# Substitutions at the interface between an antibody Fv and a CsbD family protein

The target was a small CsbD family protein from Gordoniaceae. Its site was a largely helical stretch in which valines and other nonpolar residues lay among lysines. Everything reported here, structures and outcomes alike, was predicted by a model and not measured in an experiment.

Target sequence: MAENNGPGETIRGTVEDVKGKVKEAVGNVTGRSDLAEEGRAQQEKGQATREAGKNEVKADADRAHAEAAEKRQQAHQQ

Starting Fv: VH: EVQLLESGGGLVQPGGSLRLSCAASGFTVRDYFMSWVRQAPGKGLEWVSTIFPGSNLAYDAESVKGRFTISRDNSKNTLYLQMNSLRAEDTAVYYCAKLGLRIVGLLILTHLDPWGQGTLVTVSS VL: QSALTQPRSVSGSPGQSVTISCTGTRSDFADDTTVSWYQQHPGKAPKVIIYDDSKRPSGVPDRFSGSKSGNTASLTISGLQAEDEADYYCSASAAVFFLFGGGTKVTVL

The two are predicted to dock like this:
């Protein structure tokens, strides 16, 4: 289900967000504030994981672009 | 006694629409997670969609996302599945089910109990 | 998402025991995942016989038992009876998500 790279972290973050929403809903219905708080924390974790996945994809693209530019510059200097 | 009774199945052409109903008795649909599960003829079970208690929040299987919408009418104590853009592979018996739920510490454990008797949807030219 | 793997069929004589395996991936059996088993007689709706890995609902005979170890869950029917002839499905659930096995036909010889 979940992977540690880019798109996999986005999928894992989404699943964690849904699990957190379930805990919050159950906590609210049952009056279990500890469960509702855990659910909200799990949602925050899922959102952070999803954002980390987006940033890794962007960072990989930016790194590839910088490498291409570096190679072009080096070719001109020789 | 908790009972679920599906209705609204039938023959429909590909691309067509159909709305299934699941009338509940013995409990209040608003207060529980409710699911649809389907079974193609001669095949196994496939989860379709689940709706949250007290809201319209729902999650769908990838195979039906964007085409099916689970909902409920609390005044009629009835769960619905609106099915649009139907395909041949949607041919199945559709069951509604109530989620049984247990809280163990901070874990939520679920299963499906009870199930309705099902309603057949056939998508064919 | 892949189905959980079950044998297509198992068979036994009355009074014998049969065991049905249900195997998934590590992600299918995460720490917050529980296994349930559903019995389905021909033309009937599924009925839960095991939930939370090993618990029986009221009214389910104690000859049905479930267990889970690693990425494999098992349903054992001891003292097999003719009425146990049915299809059996495992399910792995996490919150509102459900993944089913392909089903196992139990035949009583």
């Amino acid at each position: 289900m979940a992977e540690n790279n880019g798109p996999g972290e986005t999928i894992r973050g989404t699943v964690e967000d849904v699990k957190g929403k379930v805990k919050e809903a159950v906590g609210n219905v049952t009056g279990r504030s500890d469960l509702a708080e855990e659910g909200r924390a799990q949602q925050e974790k899922g959102q952070a994981t999803r954002e980390a996945g987006k940033n890794e994809v962007k960072a990989d693209a930016d790194r590839a672009h910088a490498e291409a530019a570096e190679k072009r510059q080096q070719a001109h200097q020789q | 006694e908790v009972q679920l009774l599906e209705s609204g199945g039938g023959l429909v052409q590909p691309g067509g629409s159909l709305r299934l109903s699941c009338a509940a008795s013995g409990f209040t649909v608003r207060d529980y997670f409710m699911s649809w599960v389907r079974q193609a003829p001669g095949k196994g079970l496939e989860w379709v969609s689940t709706i949250f208690p007290g809201s319209n929040l729902a999650y769908d299987a990838e195979s039906v996302k964007g085409r099916f919408t689970i909902s409920r009418d609390n005044s009629k104590n009835t769960l619905y599945l609106q099915m649009n853009s139907l395909r041949a592979e949607d041919t199945a018996v559709y069951y509604c089910a109530k989620l049984g739920l247990r809280i163990v510490g901070l874990l939520i454990l679920t299963h499906l109990d009870p199930w309705g008797q099902g309603t057949l949807v056939t998508v064919s030219s | 998402q892949s189905a959980l793997t079950q044998p297509r069929s198992v068979s036994g004589s009355p009074g014998q025991s049969v065991t049905i395996s249900c195997t998934g991936t590590r992600s299918d059996f995460a720490d917050d995942t529980t296994v349930s088993w559903y019995q389905q007689h021909p033309g009937k709706a599924p009925k839960v016989i095991i939930y939370d890995d090993s618990k029986r609902p009221s009214g389910v005979p104690d000859r049905f038992s479930g267990s889970k170890s690693g990425n494999t869950a098992s349903l054992t029917i001891s003292g097999l009876q003719a009425e146990d002839e049915a299809d059996y499905y495992c399910s792995a659930s996490a919150a509102v998500f459900f993944l089913f096995g392909g089903g196992t036909k139990v035949t009583v010889l």

Residues are numbered sequentially along each chain, not by an antibody convention, and binder residues are marked heavy or light. At the outset, heavy Phe33 and Phe52 together covered target Lys21, Val22, Ala25 and Val26, while heavy Tyr59 and light Phe97 met target Val18. CDR-H3 reached along the target from Lys23 to Glu38, and light Asp32 paired with target Lys19. Each design was built on the running best, initially this Fv.

## The target lysines and the neighbouring valines

Design 1, heavy L107E + light A94T, was predicted to bind better than the starting Fv. Heavy Leu107 had lacked a stable partner, whereas glutamate formed a salt bridge with target Lys23. Light Thr94, like alanine, only grazed target Lys19. Heavy Pro53 gained target Ala25 and Val29, while some contacts with target Val22 and Val26 loosened. The new charge pair seemed the likelier cause, although it was not isolated. Both substitutions were carried forward.

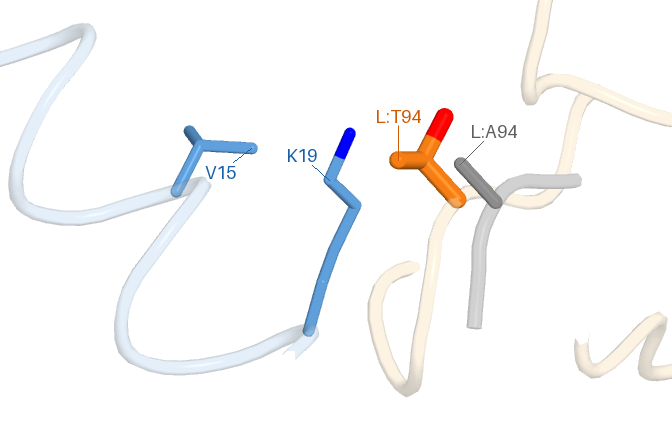
Light A94T beside target Val15 and Lys19, with the old side chain gray, the new one orange and target residues blue. In every panel, a dashed line is a polar contact in that particular model; a bond that most other predictions lack is treated as absent in the text.

Design 2, heavy F33I + light D32E, was predicted to bind far worse than the running best. Isoleucine lost the phenyl ring's contacts with target Val22 and Val26. The longer acid left target Lys19 for a salt bridge with Lys23 and a hydrogen bond to Gln42, and the binder shifted. Preserving hydrophobicity and charge was apparently insufficient when shape and reach changed.

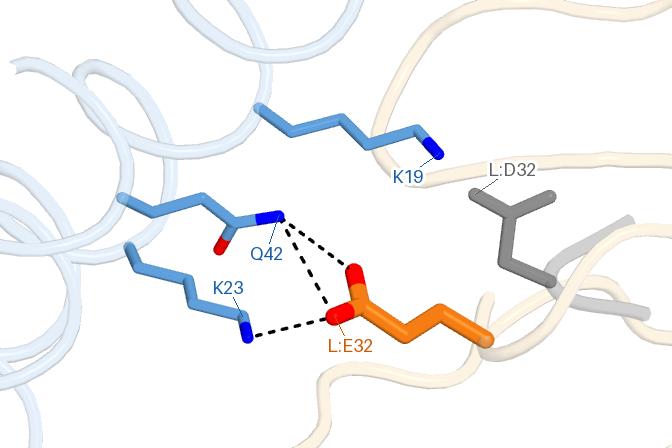
Light D32E with target Lys19, Lys23 and Gln42.

With heavy L101K + light V96I, design 3 was predicted to bind far worse. Light Ile96 settled against target Val18, but heavy Lys101 lost leucine's faint contact with target Val26. CDR-H3 also lost its backbone hydrogen bonds to target Lys23 and Arg32, suggesting that a charge near this nonpolar patch disturbed the loop.

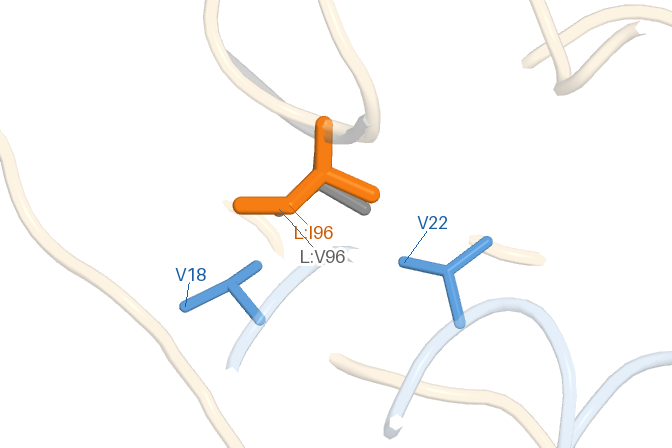
Light V96I with target Val18 and Val22, the old binder superimposed on the new pose.

Heavy F52S + light A95R left design 4 with far worse predicted binding. Heavy Phe52 had rested on target Lys21, Val22 and Ala25, and light Ala95 on target Lys19. The variant could not be placed reliably, so its contacts were unknown. Removing a broad ring and putting a positive charge beside a lysine were both plausible liabilities.

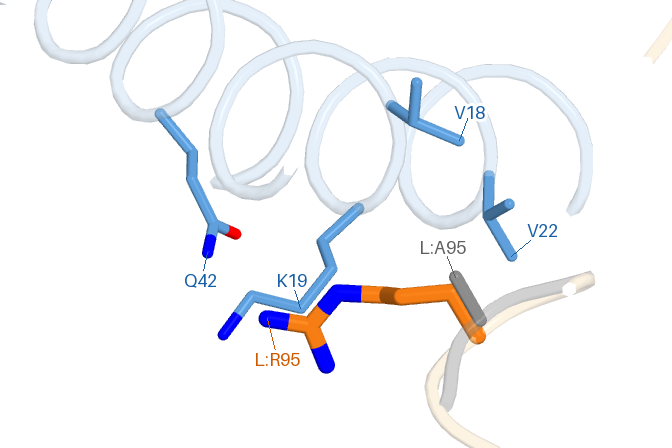
Light A95R with target Val18, Lys19, Val22 and Gln42, the variant superimposed on the earlier pose.

## CDR-H2 and the patch around target Val18

Design 5 carried heavy F52L + heavy P53W and was predicted to bind worse. Leucine kept target Val22 but gave up Lys21 and Ala25, while tryptophan exchanged target Ala25 for Val26 and kept Val29. Heavy Leu57 also left target Lys21. Bulk next door apparently could not replace the flat face of heavy Phe52.

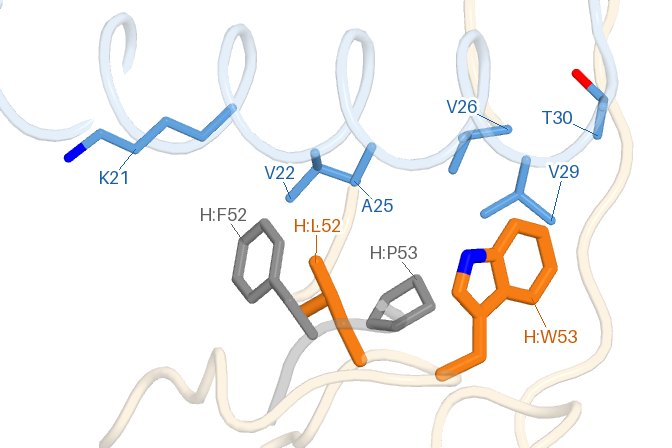
Heavy F52L + heavy P53W with target Lys21, Val22, Ala25, Val26 and Val29.

For design 6, heavy L101T + heavy E107D + light F97R, the prediction was worse binding. Threonine lost the marginal contact with target Val26, the shorter acid no longer bridged to target Lys23, and arginine did not replace the ring against target Val18. Any of these losses could have contributed.

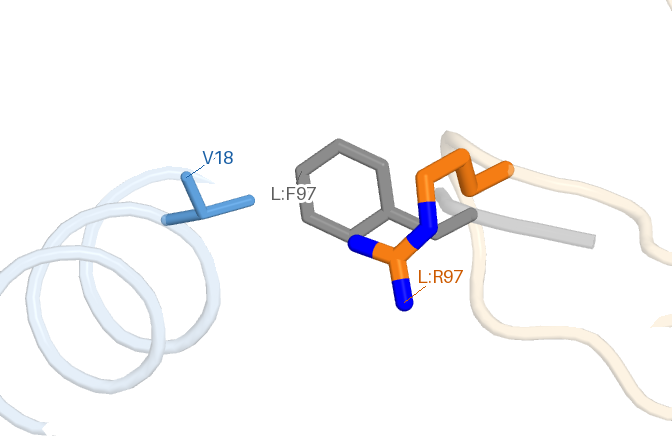
Light F97R with target Val18.

Design 7, heavy L57W + light F97Y, was predicted to bind worse. Tryptophan lay against target Lys21 as leucine had, but tyrosine lost target Val18, and heavy Pro53 withdrew from target Ala25 and Val29. The added hydroxyl may have suited the nonpolar patch poorly, or the larger indole may have displaced CDR-H2.

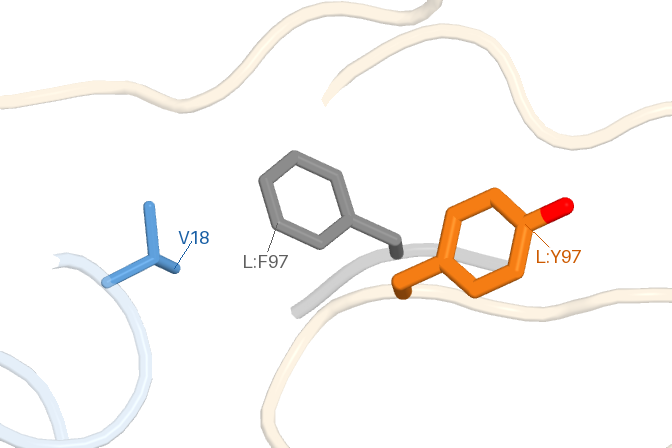
Light F97Y with target Val18.

Combining heavy Y59Q + light D32T + light F97V in design 8 made predicted binding worse. Glutamine retained target Val18, but the small valine only brushed it. Light Thr32 offered target Lys19 a hydrogen bond in place of a salt bridge, probably a poorer match for its positive charge.

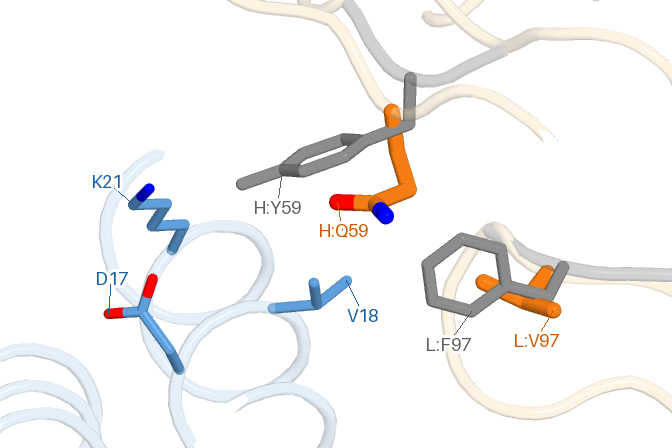
Heavy Y59Q + light F97V with target Asp17, Val18 and Lys21.

Design 9, heavy L101G + light D32V, was predicted to bind worse. Valine could not pair with the charge of target Lys19 and scarcely met it, while glycine lost the slight contact with target Val26. CDR-H3 also shed contacts with target Arg32, Asp34 and Leu35, perhaps because glycine made the loop more flexible.

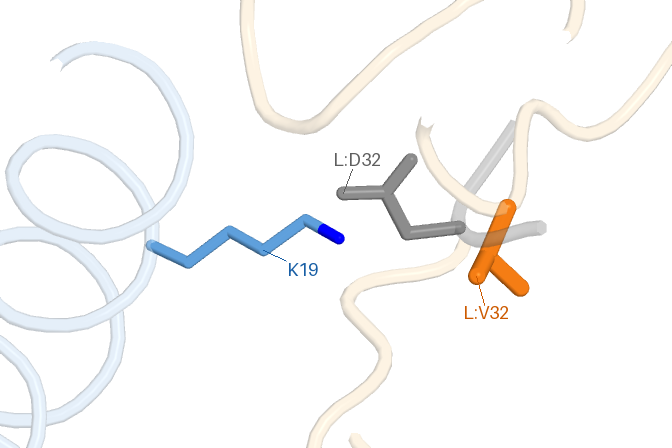
Light D32V with target Lys19, the old binder superimposed on the new pose.

## The helix face around target Val22

Heavy F52I + heavy E107D gave design 10, which was predicted to bind far worse. The branched isoleucine lost target Lys21 and only skimmed Val22 and Ala25, and aspartate lost the salt bridge to target Lys23. Heavy Pro53 came away from the helix too, suggesting that an aliphatic residue at heavy position 52 seated CDR-H2 poorly.

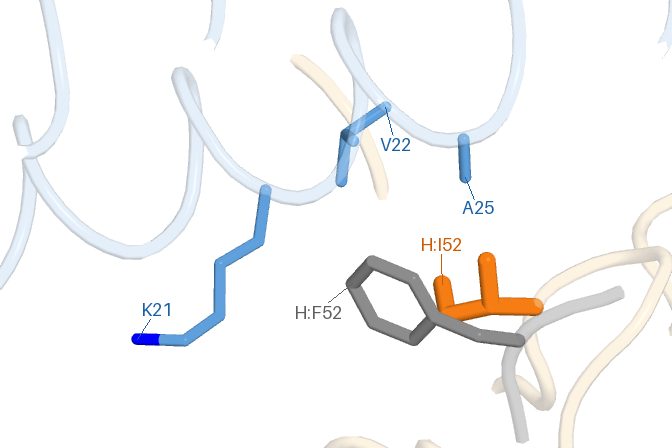
Heavy F52I with target Lys21, Val22 and Ala25.

Design 11, heavy F33W + heavy F52L, was predicted to bind far worse. Tryptophan kept target Val22 but lost Val26, and leucine retained only a faint contact with target Val22. The binder moved, and heavy Pro53 and Leu57 lost their partners. The two phenylalanines appeared to provide a fit that a larger ring beside a smaller side chain could not reproduce.

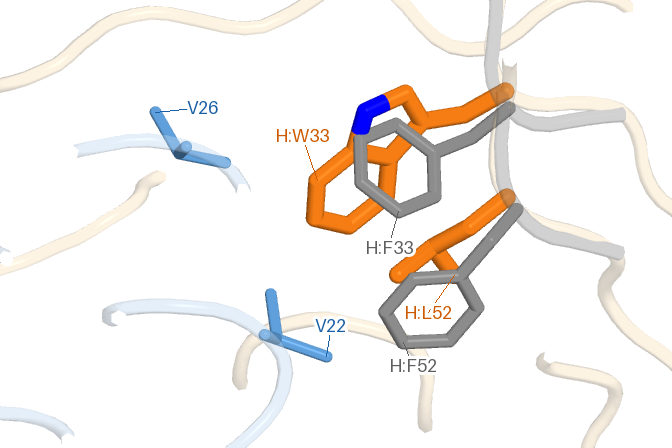
Heavy F33W + heavy F52L with target Val22 and Val26, the old binder superimposed on the new pose.

## CDR-H3 and the region around target Leu35

Design 12, heavy Y32N + heavy G54N + heavy I108V, was predicted to bind better than the running best, still design 1. Neither residue at heavy position 32 engaged the target steadily, and heavy Asn54 added only a glancing contact with target Val29. Heavy Val108, one carbon smaller than isoleucine, met the same target residues: Val22, Lys23, Val26 and Leu35. Heavy Leu101 regained target Val26, but the contacts did not clearly explain the improvement. All three substitutions were carried forward.

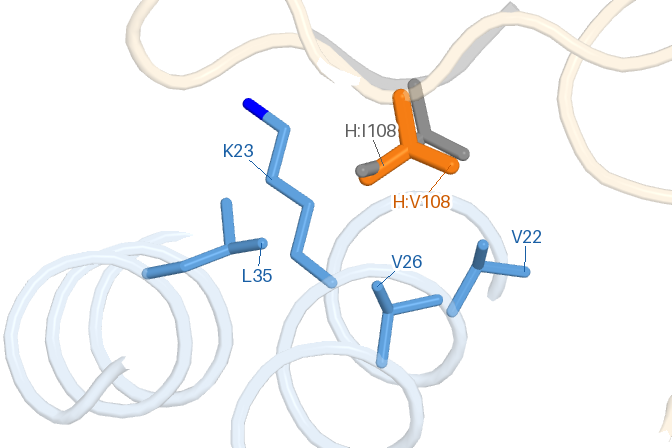
Heavy I108V with target Val22, Lys23, Val26 and Leu35.

With heavy Y59E + heavy I103W + heavy L106K, design 13 was predicted to bind worse than design 12. Glutamate retained target Val18, and tryptophan kept target Val26 while trading Leu35 for Thr30 and Arg32. Lysine preserved the backbone hydrogen bond to target Lys23 and the contact with Glu38, but lost Asp34 and Leu35 and formed no salt bridge. Uncovering the nonpolar target Leu35 was a plausible cost.

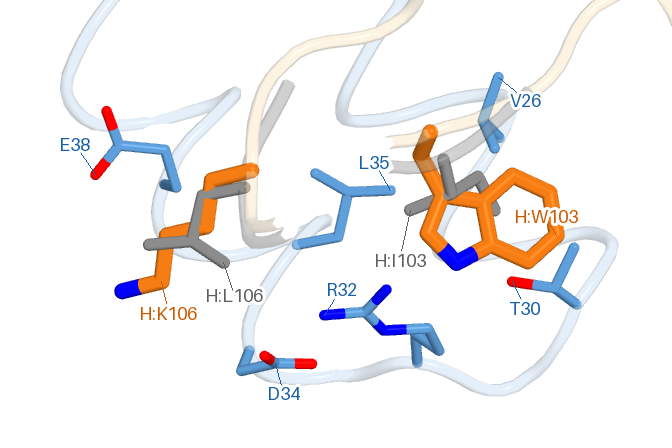
Heavy I103W + heavy L106K with target Val26, Thr30, Arg32, Asp34, Leu35 and Glu38.

## The rim of the interface

Design 14, heavy D31N + light T33V + light K55F, was predicted to bind about as well as the running best. Asparagine brushed target Val29 as aspartate had, and neither light position engaged the target before or after. Light Ala95 gained target Val18 without evident benefit, and the substitutions were not kept.

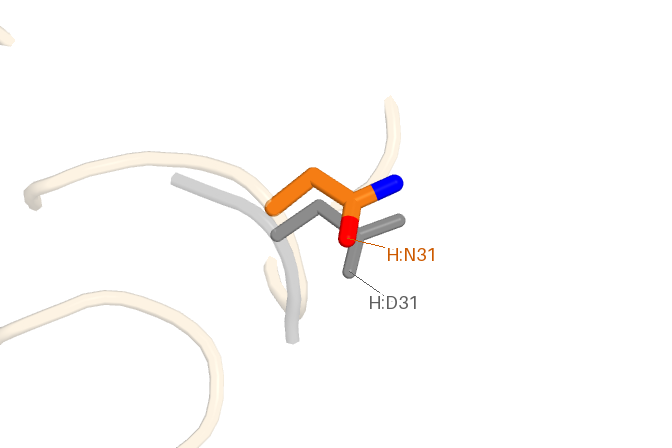
Heavy D31N, with no target residue near enough to be drawn.

Heavy V104T + heavy T110V + light K55F left predicted binding essentially unchanged in design 15. None of these positions had a lasting target contact in either form, which probably explained their tolerance of altered polarity. Light Ala95 again reached target Val18, and design 12 remained the running best.

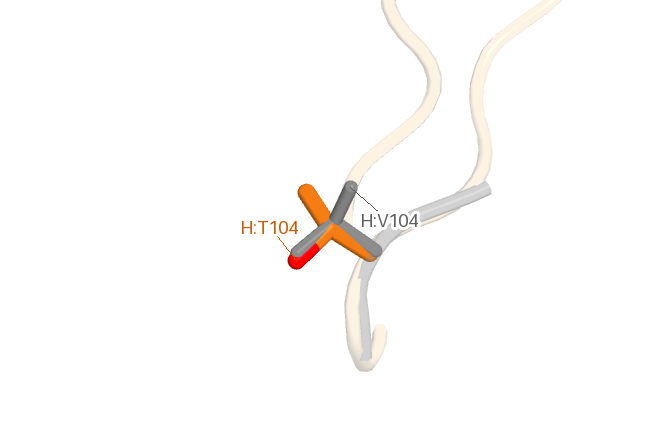
Heavy V104T, with no target residue near enough to be drawn.

For design 16, heavy E107D + light T34S + light T94V, predicted binding was about the same, and nothing was carried forward. Light Val94 lay more closely against target Lys19 than threonine had, while light position 34 stayed out of contact. Unlike in designs 6 and 10, heavy Asp107 kept the salt bridge with target Lys23, suggesting that the shorter acid could serve when its surroundings allowed.

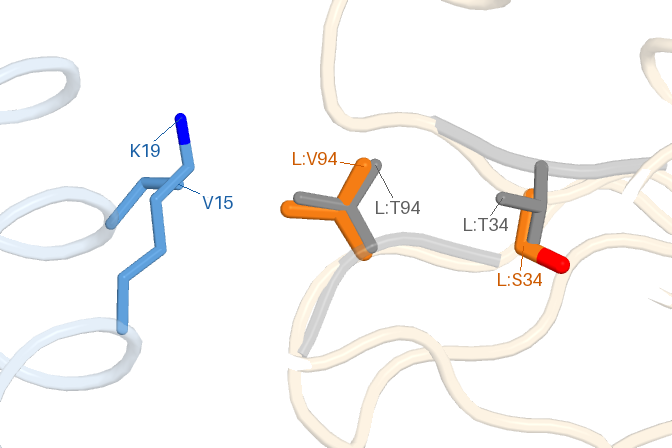
Light T34S + light T94V with target Val15 and Lys19.

Design 17, heavy T110V + light F29M, was predicted to bind much like the running best and did not replace it. Neither position held the target before or after substitution, and light Ala95 once more gained target Val18 to no apparent effect.

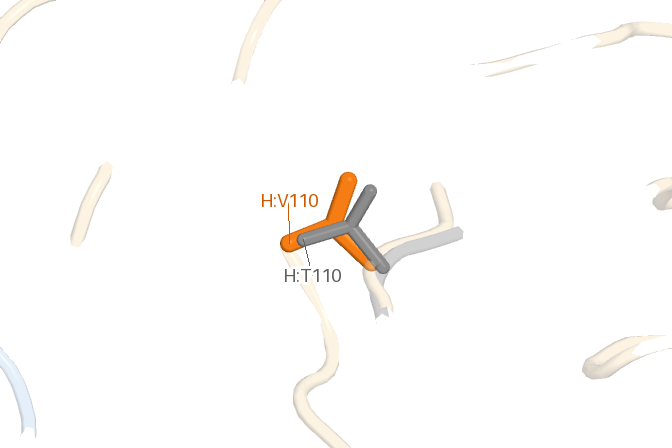
Heavy T110V, with no target residue near enough to be drawn.

## The interface as a whole

The overall best was design 12, carrying heavy Y32N + heavy G54N + heavy L107E + heavy I108V + light A94T. It was predicted to bind better than the starting Fv, with moderate confidence in the modelled interface.

Its sequence: VH: EVQLLESGGGLVQPGGSLRLSCAASGFTVRDNFMSWVRQAPGKGLEWVSTIFPNSNLAYDAESVKGRFTISRDNSKNTLYLQMNSLRAEDTAVYYCAKLGLRIVGLEVLTHLDPWGQGTLVTVSS VL: QSALTQPRSVSGSPGQSVTISCTGTRSDFADDTTVSWYQQHPGKAPKVIIYDDSKRPSGVPDRFSGSKSGNTASLTISGLQAEDEADYYCSASTAVFFLFGGGTKVTVL

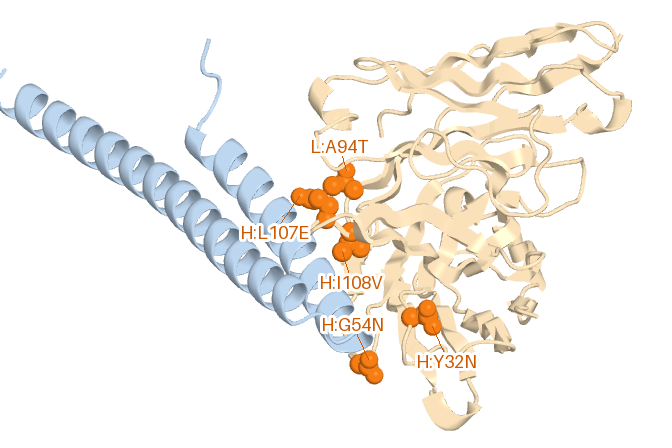
The whole final complex, with the target pale blue, the binder pale orange and side chains that differ from the start as orange spheres.

Because substitutions always came in groups, the preferences at single positions remained inferences. The predictions favored phenylalanine at heavy 33 and 52 over the helix face around target Val22, and at light 97 against target Val18. They also favored aliphatic side chains at heavy 101, 103, 106 and 108, covering target Val26 and Leu35 while the loop backbone bonded to target Lys23 and Arg32. Beside this nonpolar core they favored acids, with aspartate at light 32 for target Lys19 and glutamate at heavy 107 for target Lys23, where aspartate served in only one setting.

The predictions argued against resizing or replacing those phenylalanines, lengthening or neutralizing light Asp32, and introducing lysine or arginine at nonpolar contact positions. Designs that changed only the rim made little predicted difference.